The binder covers a patch of helices, loops and a short stretch of strand, where hydrophobic side chains lie among acidic residues and histidines. This surface belongs to the target, a DUF7344 domain-containing protein from Haloarculaceae.

Target sequence: MDALADFQRRKLLVALLEHNPQDDAPVVIADSESESDAVDRLVSMHHVHLPKLADYGFIEWNQDTHEVIKGPKFDEIRPLLELLDNHEDELPADWL

The starting design is an 83-residue minibinder that meets the target with its first two helices: SSEARRRLRRLLNRFISYYVRRKGLPPDMYYRVVLRVSLRFSKLPSDMPLDRLTEIHLEVASKVVGAPVEEVRRDYEEFLRRL

The predicted pose of the binder on its target:
């Protein structure tokens, strides 16, 4: 389940359950993050995570509008995303 | 409400995209502004008034792009008229 192996990918996909579209730049920064860490997250999001999720068909990424929406295959993983979201209190703190 | 804040943040990000294009700034400037806004907002109370959030966003944009805040605000008001 490679799509869900990364925190940033899980966070984005779960957010799309509730709100479409999402920004292609994460706006949530952990208390311990420096600006350098935030830049690294942004670089990883754009160069690794969004291309990977788009290749799987789970999202569509519009780079001109800086937005992400559900892709044509999003419904294939929706039941798993809902399971994670509904049991958030039972997951490790850094999973969602 | 959290929905109103979400809509406002999206509107302001659309403005930054418009501003960067209009001023001919490098495309990566959009992400520099959005990142700095996110860093600033992570330190703010979640119940901050919407008009204050707007002003902070314009101030951050002003600092990152190197333009006077009054110019940025004027361009924002023009952007709103075009919606």
């Amino acid at each position: 389940m490679d799509a869900l192996a990364d925190f940033q990918r899980r966070k984005l996909l779960v957010a799309l359950l509730e709100h479409n579209p999402q920004d292609d730049a994460p706006v949530v920064i952990a208390d311990s993050e420096s600006e350098s860490d935030a830049v690294d997250r942004l670089v990883s999001m754009h160069h690794v995570h969004l291309p990977k999720l788009a290749d799987y068909g789970f999202i569509e990424w519009n780079q001109d509008t800086h937005e992400v929406i559900k892709g044509p295959k999003f419904d294939e993983i929706r039941p798993l995303l809902e399971l994670l979201d509904n049991h958030e209190d039972e997951l490790p703190a850094d999973w969602l | 409400s959290s929905e109103a804040r979400r809509r406002l943040r999206r509107l302001l990000n659309r403005f930054i995209s418009y501003y960067v294009r209009r001023k001919g700034l490098p495309p990566d400037m959009y992400y520099r502004v959005v990142l700095r806004v996110s860093l600033r907002f992570s330190k703010l109370p979640s119940d901050m008034p919407l008009d204050r959030l707007t002003e902070i966003h314009l101030e951050v944009a002003s600092k990152v792009v190197g333009a006077p805040v009054e110019e940025v605000r004027r361009d924002y008001e023009e952007f709103l008229r075009r919606l």

All structures and changes in binding described here are computed predictions, and none has been checked by measurement. Each mutant is made from the best design so far and compared with it.

## Mutant 1: P27E

Binder P27, in helix 2, has no lasting contact with the target. With P27E, does the binder become less sticky?

No, it is predicted to be about equally sticky. The glutamate hydrogen-bonds to target H47, and binder Y31 gains a hydrogen bond to target H46. These bonds may do little more than replace bonds to water. The proline stays.

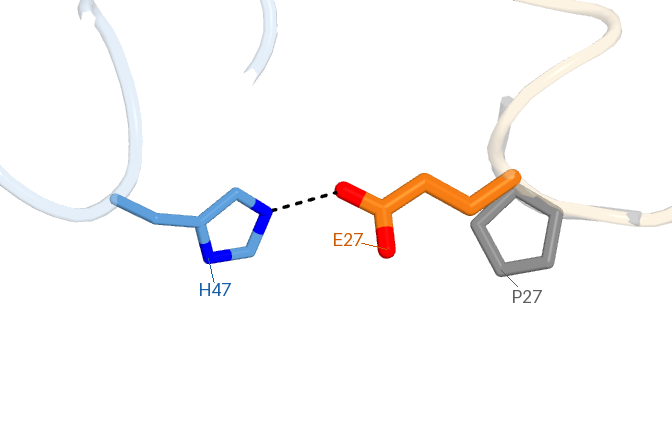
P27E near target H47, with the old binder laid onto the new pose, the old side chain in gray, the new one in orange and the target's residues in blue. The close-ups each come from a single predicted structure, whose polar contacts are dashed; the text goes by what most predictions agree on, which may be fewer bonds.

## Mutant 2: R14P

Binder R14, in helix 1, only grazes target E67. What does R14P do to complex formation?

Complex formation is predicted to be disfavoured, and no reliable bound arrangement emerges. Proline lacks the backbone NH that a helix needs, so it probably distorts helix 1. The arginine stays.

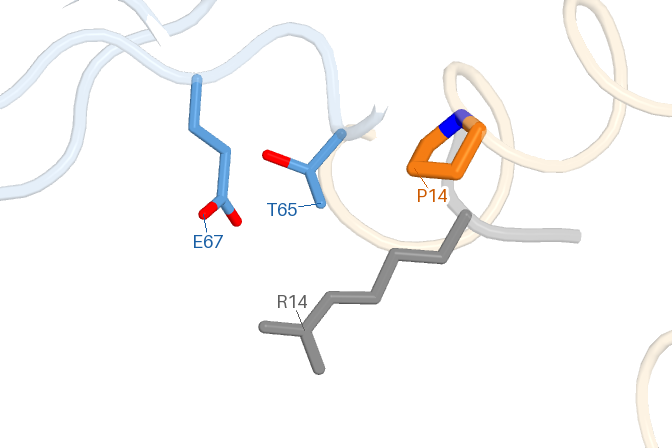
R14P with target T65 and E67.

## Mutant 3: Y30R

Binder Y30, in helix 2, rests against target H66. If we introduce Y30R, should we expect the binder to improve?

No, expect a decline. The mutant cannot be placed on the target with confidence. A flexible, charged arginine is plausibly a poor substitute for an aromatic ring lying against histidine, and Y30 is retained.

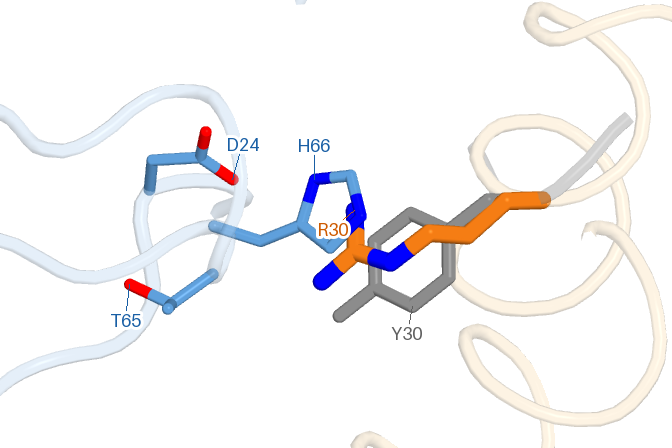
Y30R laid onto the earlier design's pose, beside target D24, T65 and H66.

## Mutant 4: R36K

Binder R36, in helix 2, lies against target E35 and forms a salt bridge with it. Does R36K compromise binding?

No, predicted binding is intact. Lysine keeps both interactions, probably because it also offers a positive charge on a long arm. Binder S38, L39 and S42 pick up contacts with target I29, A38 and A30, respectively, but with no clear benefit, so R36 remains.

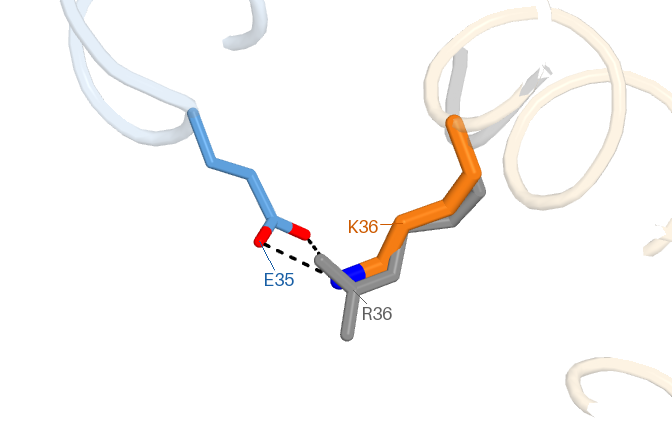
R36K beside target E35.

## Mutant 5: R14K

R14K puts lysine at the helix 1 position that brushes target E67. Would dropping it from the panel mean missing a better binder?

No, it is predicted to bind about the same, and it is set aside. Lysine is just as loosely engaged with E67, while new contacts elsewhere include a hydrogen bond from binder Y30 to target D23. This tolerance fits the idea that proline's problem lies in the backbone.

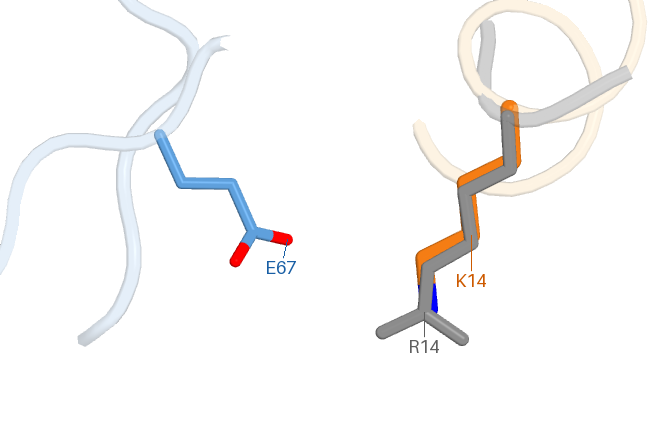
R14K beside target E67.

## Mutant 6: S17H

Binder S17, in helix 1, hydrogen-bonds to target H66. Does S17H make the binder less sticky?

Yes, it is predicted to be less sticky, and the modelled complex becomes uncertain. A histidine ring may be too bulky for a spot where the small serine approaches H66 closely. The replacement is not kept.

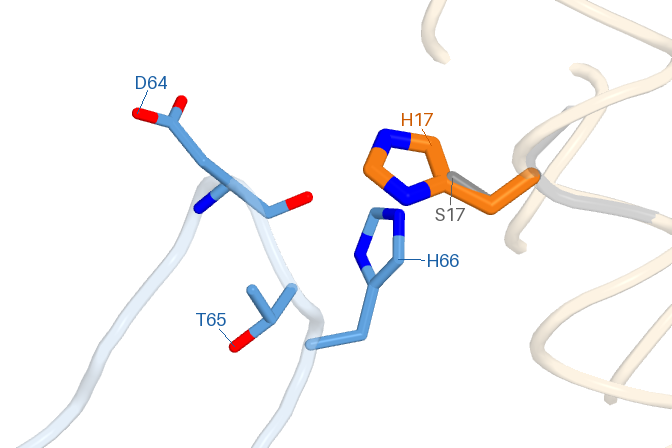
S17H laid onto the earlier design's pose, near target D64, T65 and H66.

## Mutant 7: L35Y

Binder L35, in helix 2, sits against A38 in a target helix. How does L35Y affect complex formation?

Complex formation is predicted to be favoured. Tyrosine keeps the contact with A38 and also reaches target V27 and E35. Binder Y31 gains a hydrogen bond to target H46, while binder R6 loses one to target H19. The broad ring may fit this surface better than leucine does. L35Y joins the best design so far.

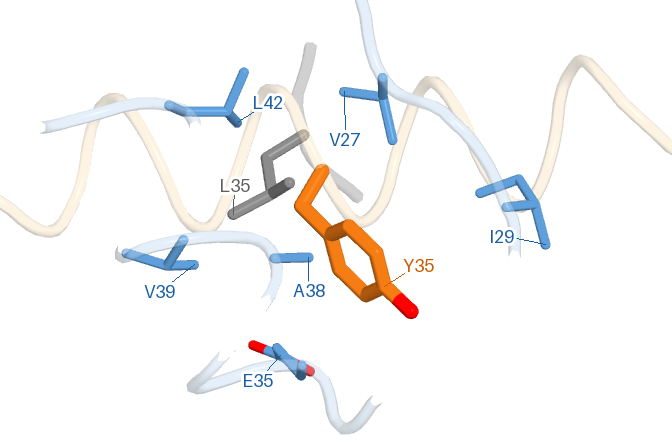
L35Y among target V27, I29, E35, A38, V39 and L42.

## Mutant 8: S38F

Binder S38, in helix 2, touches V27 in a target loop. Should we expect S38F to improve the binder?

No, a decline is expected. Phenylalanine meets target P26, I29 and A30 instead of V27. Other contacts shift too, with binder L39 leaving target I29 and binder R36 no longer lying against target E35. The rigid ring may push the helix out of its preferred seating, and it is not adopted.

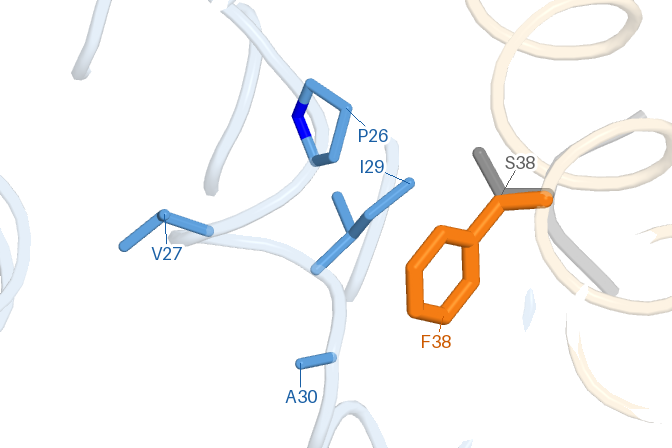
S38F beside target P26, V27, I29 and A30.

## Mutant 9: V34Q

Binder V34, in helix 2, makes only glancing contact with target A25, V27 and L42. Is binding compromised by V34Q?

No, modelled binding holds about level. Glutamine skims the same residues, which suggests that this position contributes little. Elsewhere, target D23 trades a salt bridge with binder R10 for a hydrogen bond with binder N13. The valine stays.

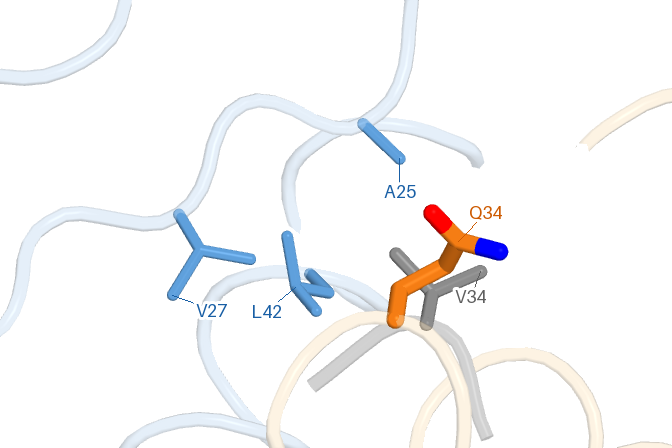
V34Q near target A25, V27 and L42.

## Mutant 10: Y31V and V37I

Both replacements fall in helix 2. Binder Y31 nestles against target L42, V43 and H46 and hydrogen-bonds to H46, whereas binder V37 has no consistent target partner. Would skipping the pair Y31V and V37I mean missing a better binder?

No, drop it, because predicted binding declines sharply. No dependable bound structure is found. Losing the tyrosine is the likelier cause, although this mutant alone cannot separate the two replacements.

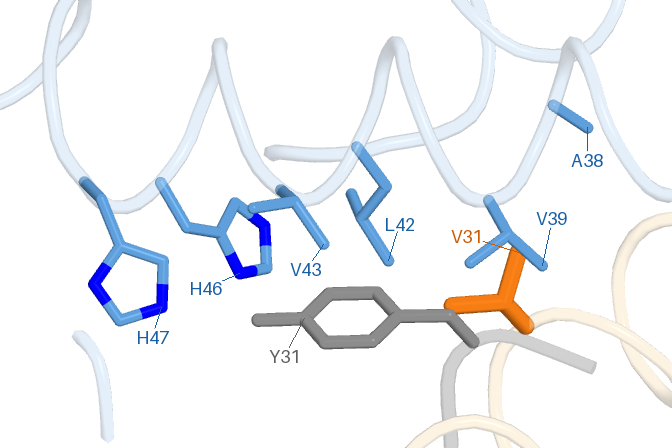
Y31V with target A38, V39, L42, V43, H46 and H47.

## Mutant 11: Y31A

Y31A cuts the same tyrosine, the partner of target L42, V43 and H46, back to a methyl group. Does the binder become less sticky?

Yes, the prediction is a less sticky binder. Alanine touches target V39 and L42 but loses V43 and H46, hydrogen bond included. Binder R10, S38 and L39 also lose interactions with the target loop. A methyl group apparently cannot span this helical surface, so Y31 is retained.

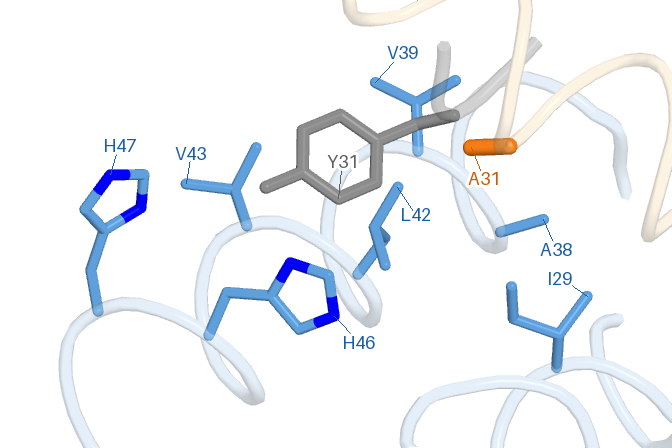
Y31A with target residues including V39, L42, V43 and H46.

## Mutant 12: S38Q

S38Q replaces the helix 2 serine that rests on target V27. What do you predict for complex formation?

It is predicted to be favoured. Glutamine keeps the V27 contact and hydrogen-bonds to the backbone of target A25 and P26. Binder R6, R9 and R14 gain interactions with target H19, V27 and H66, respectively, though binder L39 leaves target I29. Unlike phenylalanine, a flexible amide can pair with a loop's exposed backbone, which probably explains the difference. The best design so far now carries L35Y and S38Q.

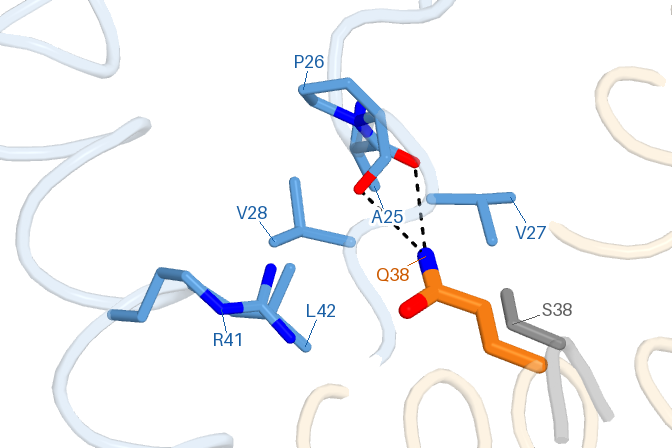
S38Q with target A25, P26, V27, V28, R41 and L42.

## Mutant 13: Y31V

Binder Y31 still lies across target L42, V43 and H46, with its hydrogen bond to H46. If we introduce Y31V alone, should we expect improvement?

No, expect a steep decline, again without a trustworthy bound structure. Y31V is therefore damaging without V37I. Valine lacks the ring and hydroxyl, and its branching near the backbone suits a helix poorly, which may be why it costs more than alanine. Y31 stays.

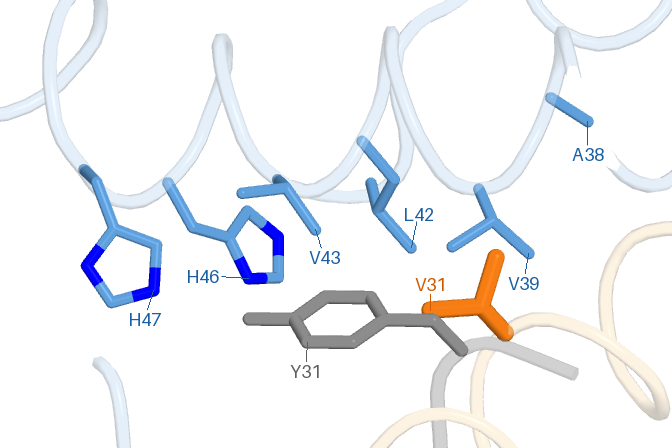
Y31V near target A38, V39, L42, V43, H46 and H47.

## Mutant 14: Y35V

In the best design so far, binder Y35 leans on target E35 and A38. Does Y35V compromise binding?

No, computed binding is essentially intact. Valine contacts target A38 and V39, and binder L39 now meets target E35. Binder R32 loses its salt bridge to E35, and binder R6 lets go of target H19. The new packing may offset these losses, so a ring does not seem essential here. With no clear gain, Y35 remains.

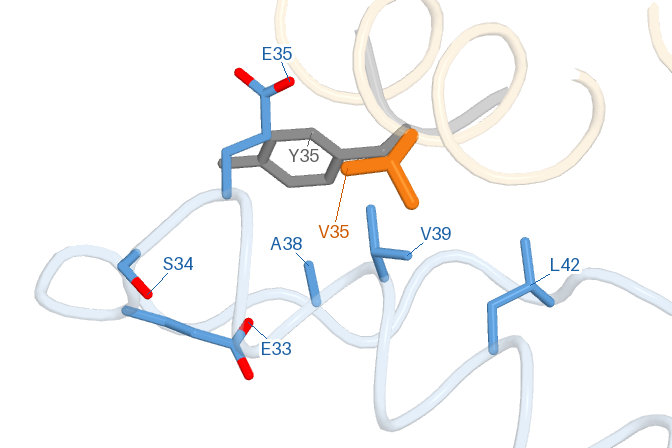
Y35V among target E33, S34, E35, A38, V39 and L42.

## Mutant 15: S17D and D28L

Binder S17, in helix 1, hydrogen-bonds to target H66, while binder D28, in helix 2, has no stable target contact. Would leaving out S17D with D28L mean missing a better binder?

Yes, keep the pair, as it is predicted to bind better. The new leucine settles against target V39, the aspartate only brushes H66, and binder R6 loses contact with target H19. Added hydrophobic packing is a plausible source of the gain, but neither replacement is tested alone, so neither can take the credit. Both enter the best design so far.

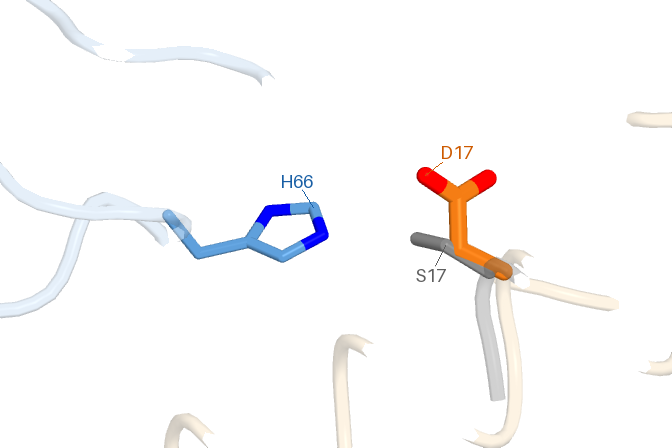
S17D beside target H66.

## Mutant 16: R36Y

Binder R36 forms a salt bridge from helix 2 to target E35. What happens to complex formation with R36Y?

It is predicted to be disfavoured. Tyrosine lies against E35 and hydrogen-bonds to it, but cannot pair with its charge. Since lysine is tolerated here, positive charge seems to be what matters. R36 is kept.

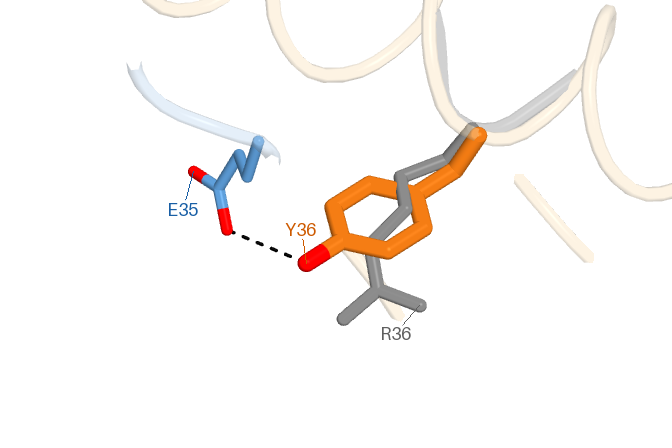
R36Y beside target E35.

## Mutant 17: Y35L

Y35L restores the original leucine where binder Y35 touches target E35 and A38. Should we expect the binder to improve?

No, expect a large decline, so Y35 stays. Leucine touches the same two residues, while binder N13 loses its contact with target H66 and binder R6 regains one with target H19. The direction agrees with mutant 7, but the contacts explain neither the size of the drop nor why valine is tolerated in an earlier design.

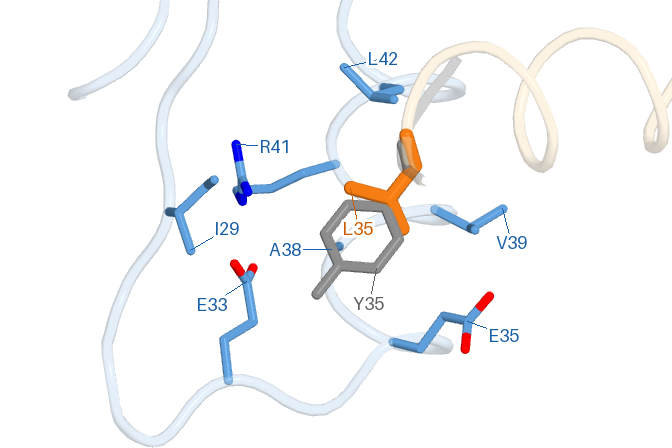
Y35L among target I29, E33, E35, A38, V39, R41 and L42.

## The overall best design

Mutant 15, which carries S17D, D28L, L35Y and S38Q, is the overall best. It is predicted to bind far better than the starting design, and its interface is modelled with confidence.

Its sequence is: SSEARRRLRRLLNRFIDYYVRRKGLPPLMYYRVVYRVQLRFSKLPSDMPLDRLTEIHLEVASKVVGAPVEEVRRDYEEFLRRL

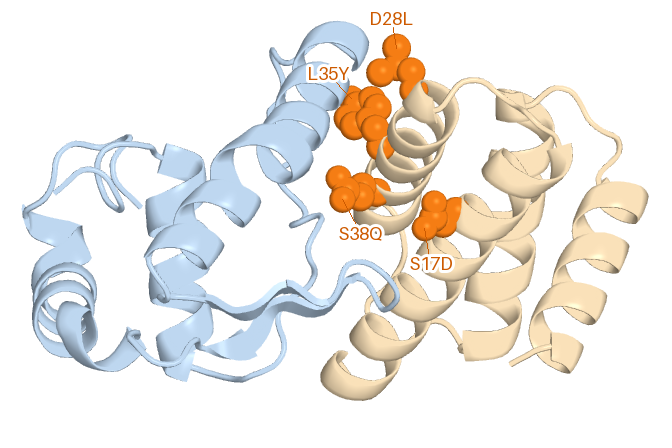
The whole final complex, with the target in pale blue, the binder in pale orange and the side chains that differ from the start as orange spheres.

## What this target wants from a binder

The predictions favour an interface carried largely by binder helix 2. They call for tyrosine at position 31 to cover target L42, V43 and H46, and prefer tyrosine to arginine at 30, against target H66. At binder position 35, facing target E35 and A38, tyrosine beats leucine, although valine does about as well where tried. Position 36 is best served by a positive charge for target E35, and position 38 by glutamine, which reaches the backbone of target A25 and P26.

Binder L28, against target V39, is favoured together with binder D17. In the final model, helix 1 adds salt bridges from R9 and R10 to target D23 and from R10 to target E67, though no mutant tests these arginines.

The predictions argue against proline at binder position 14, histidine at 17, small side chains at 31, tyrosine in place of the charge at 36, and phenylalanine at 38. Extra contacts alone often bring no predicted gain, so look for side chains whose shape and chemistry match the part of the target they face.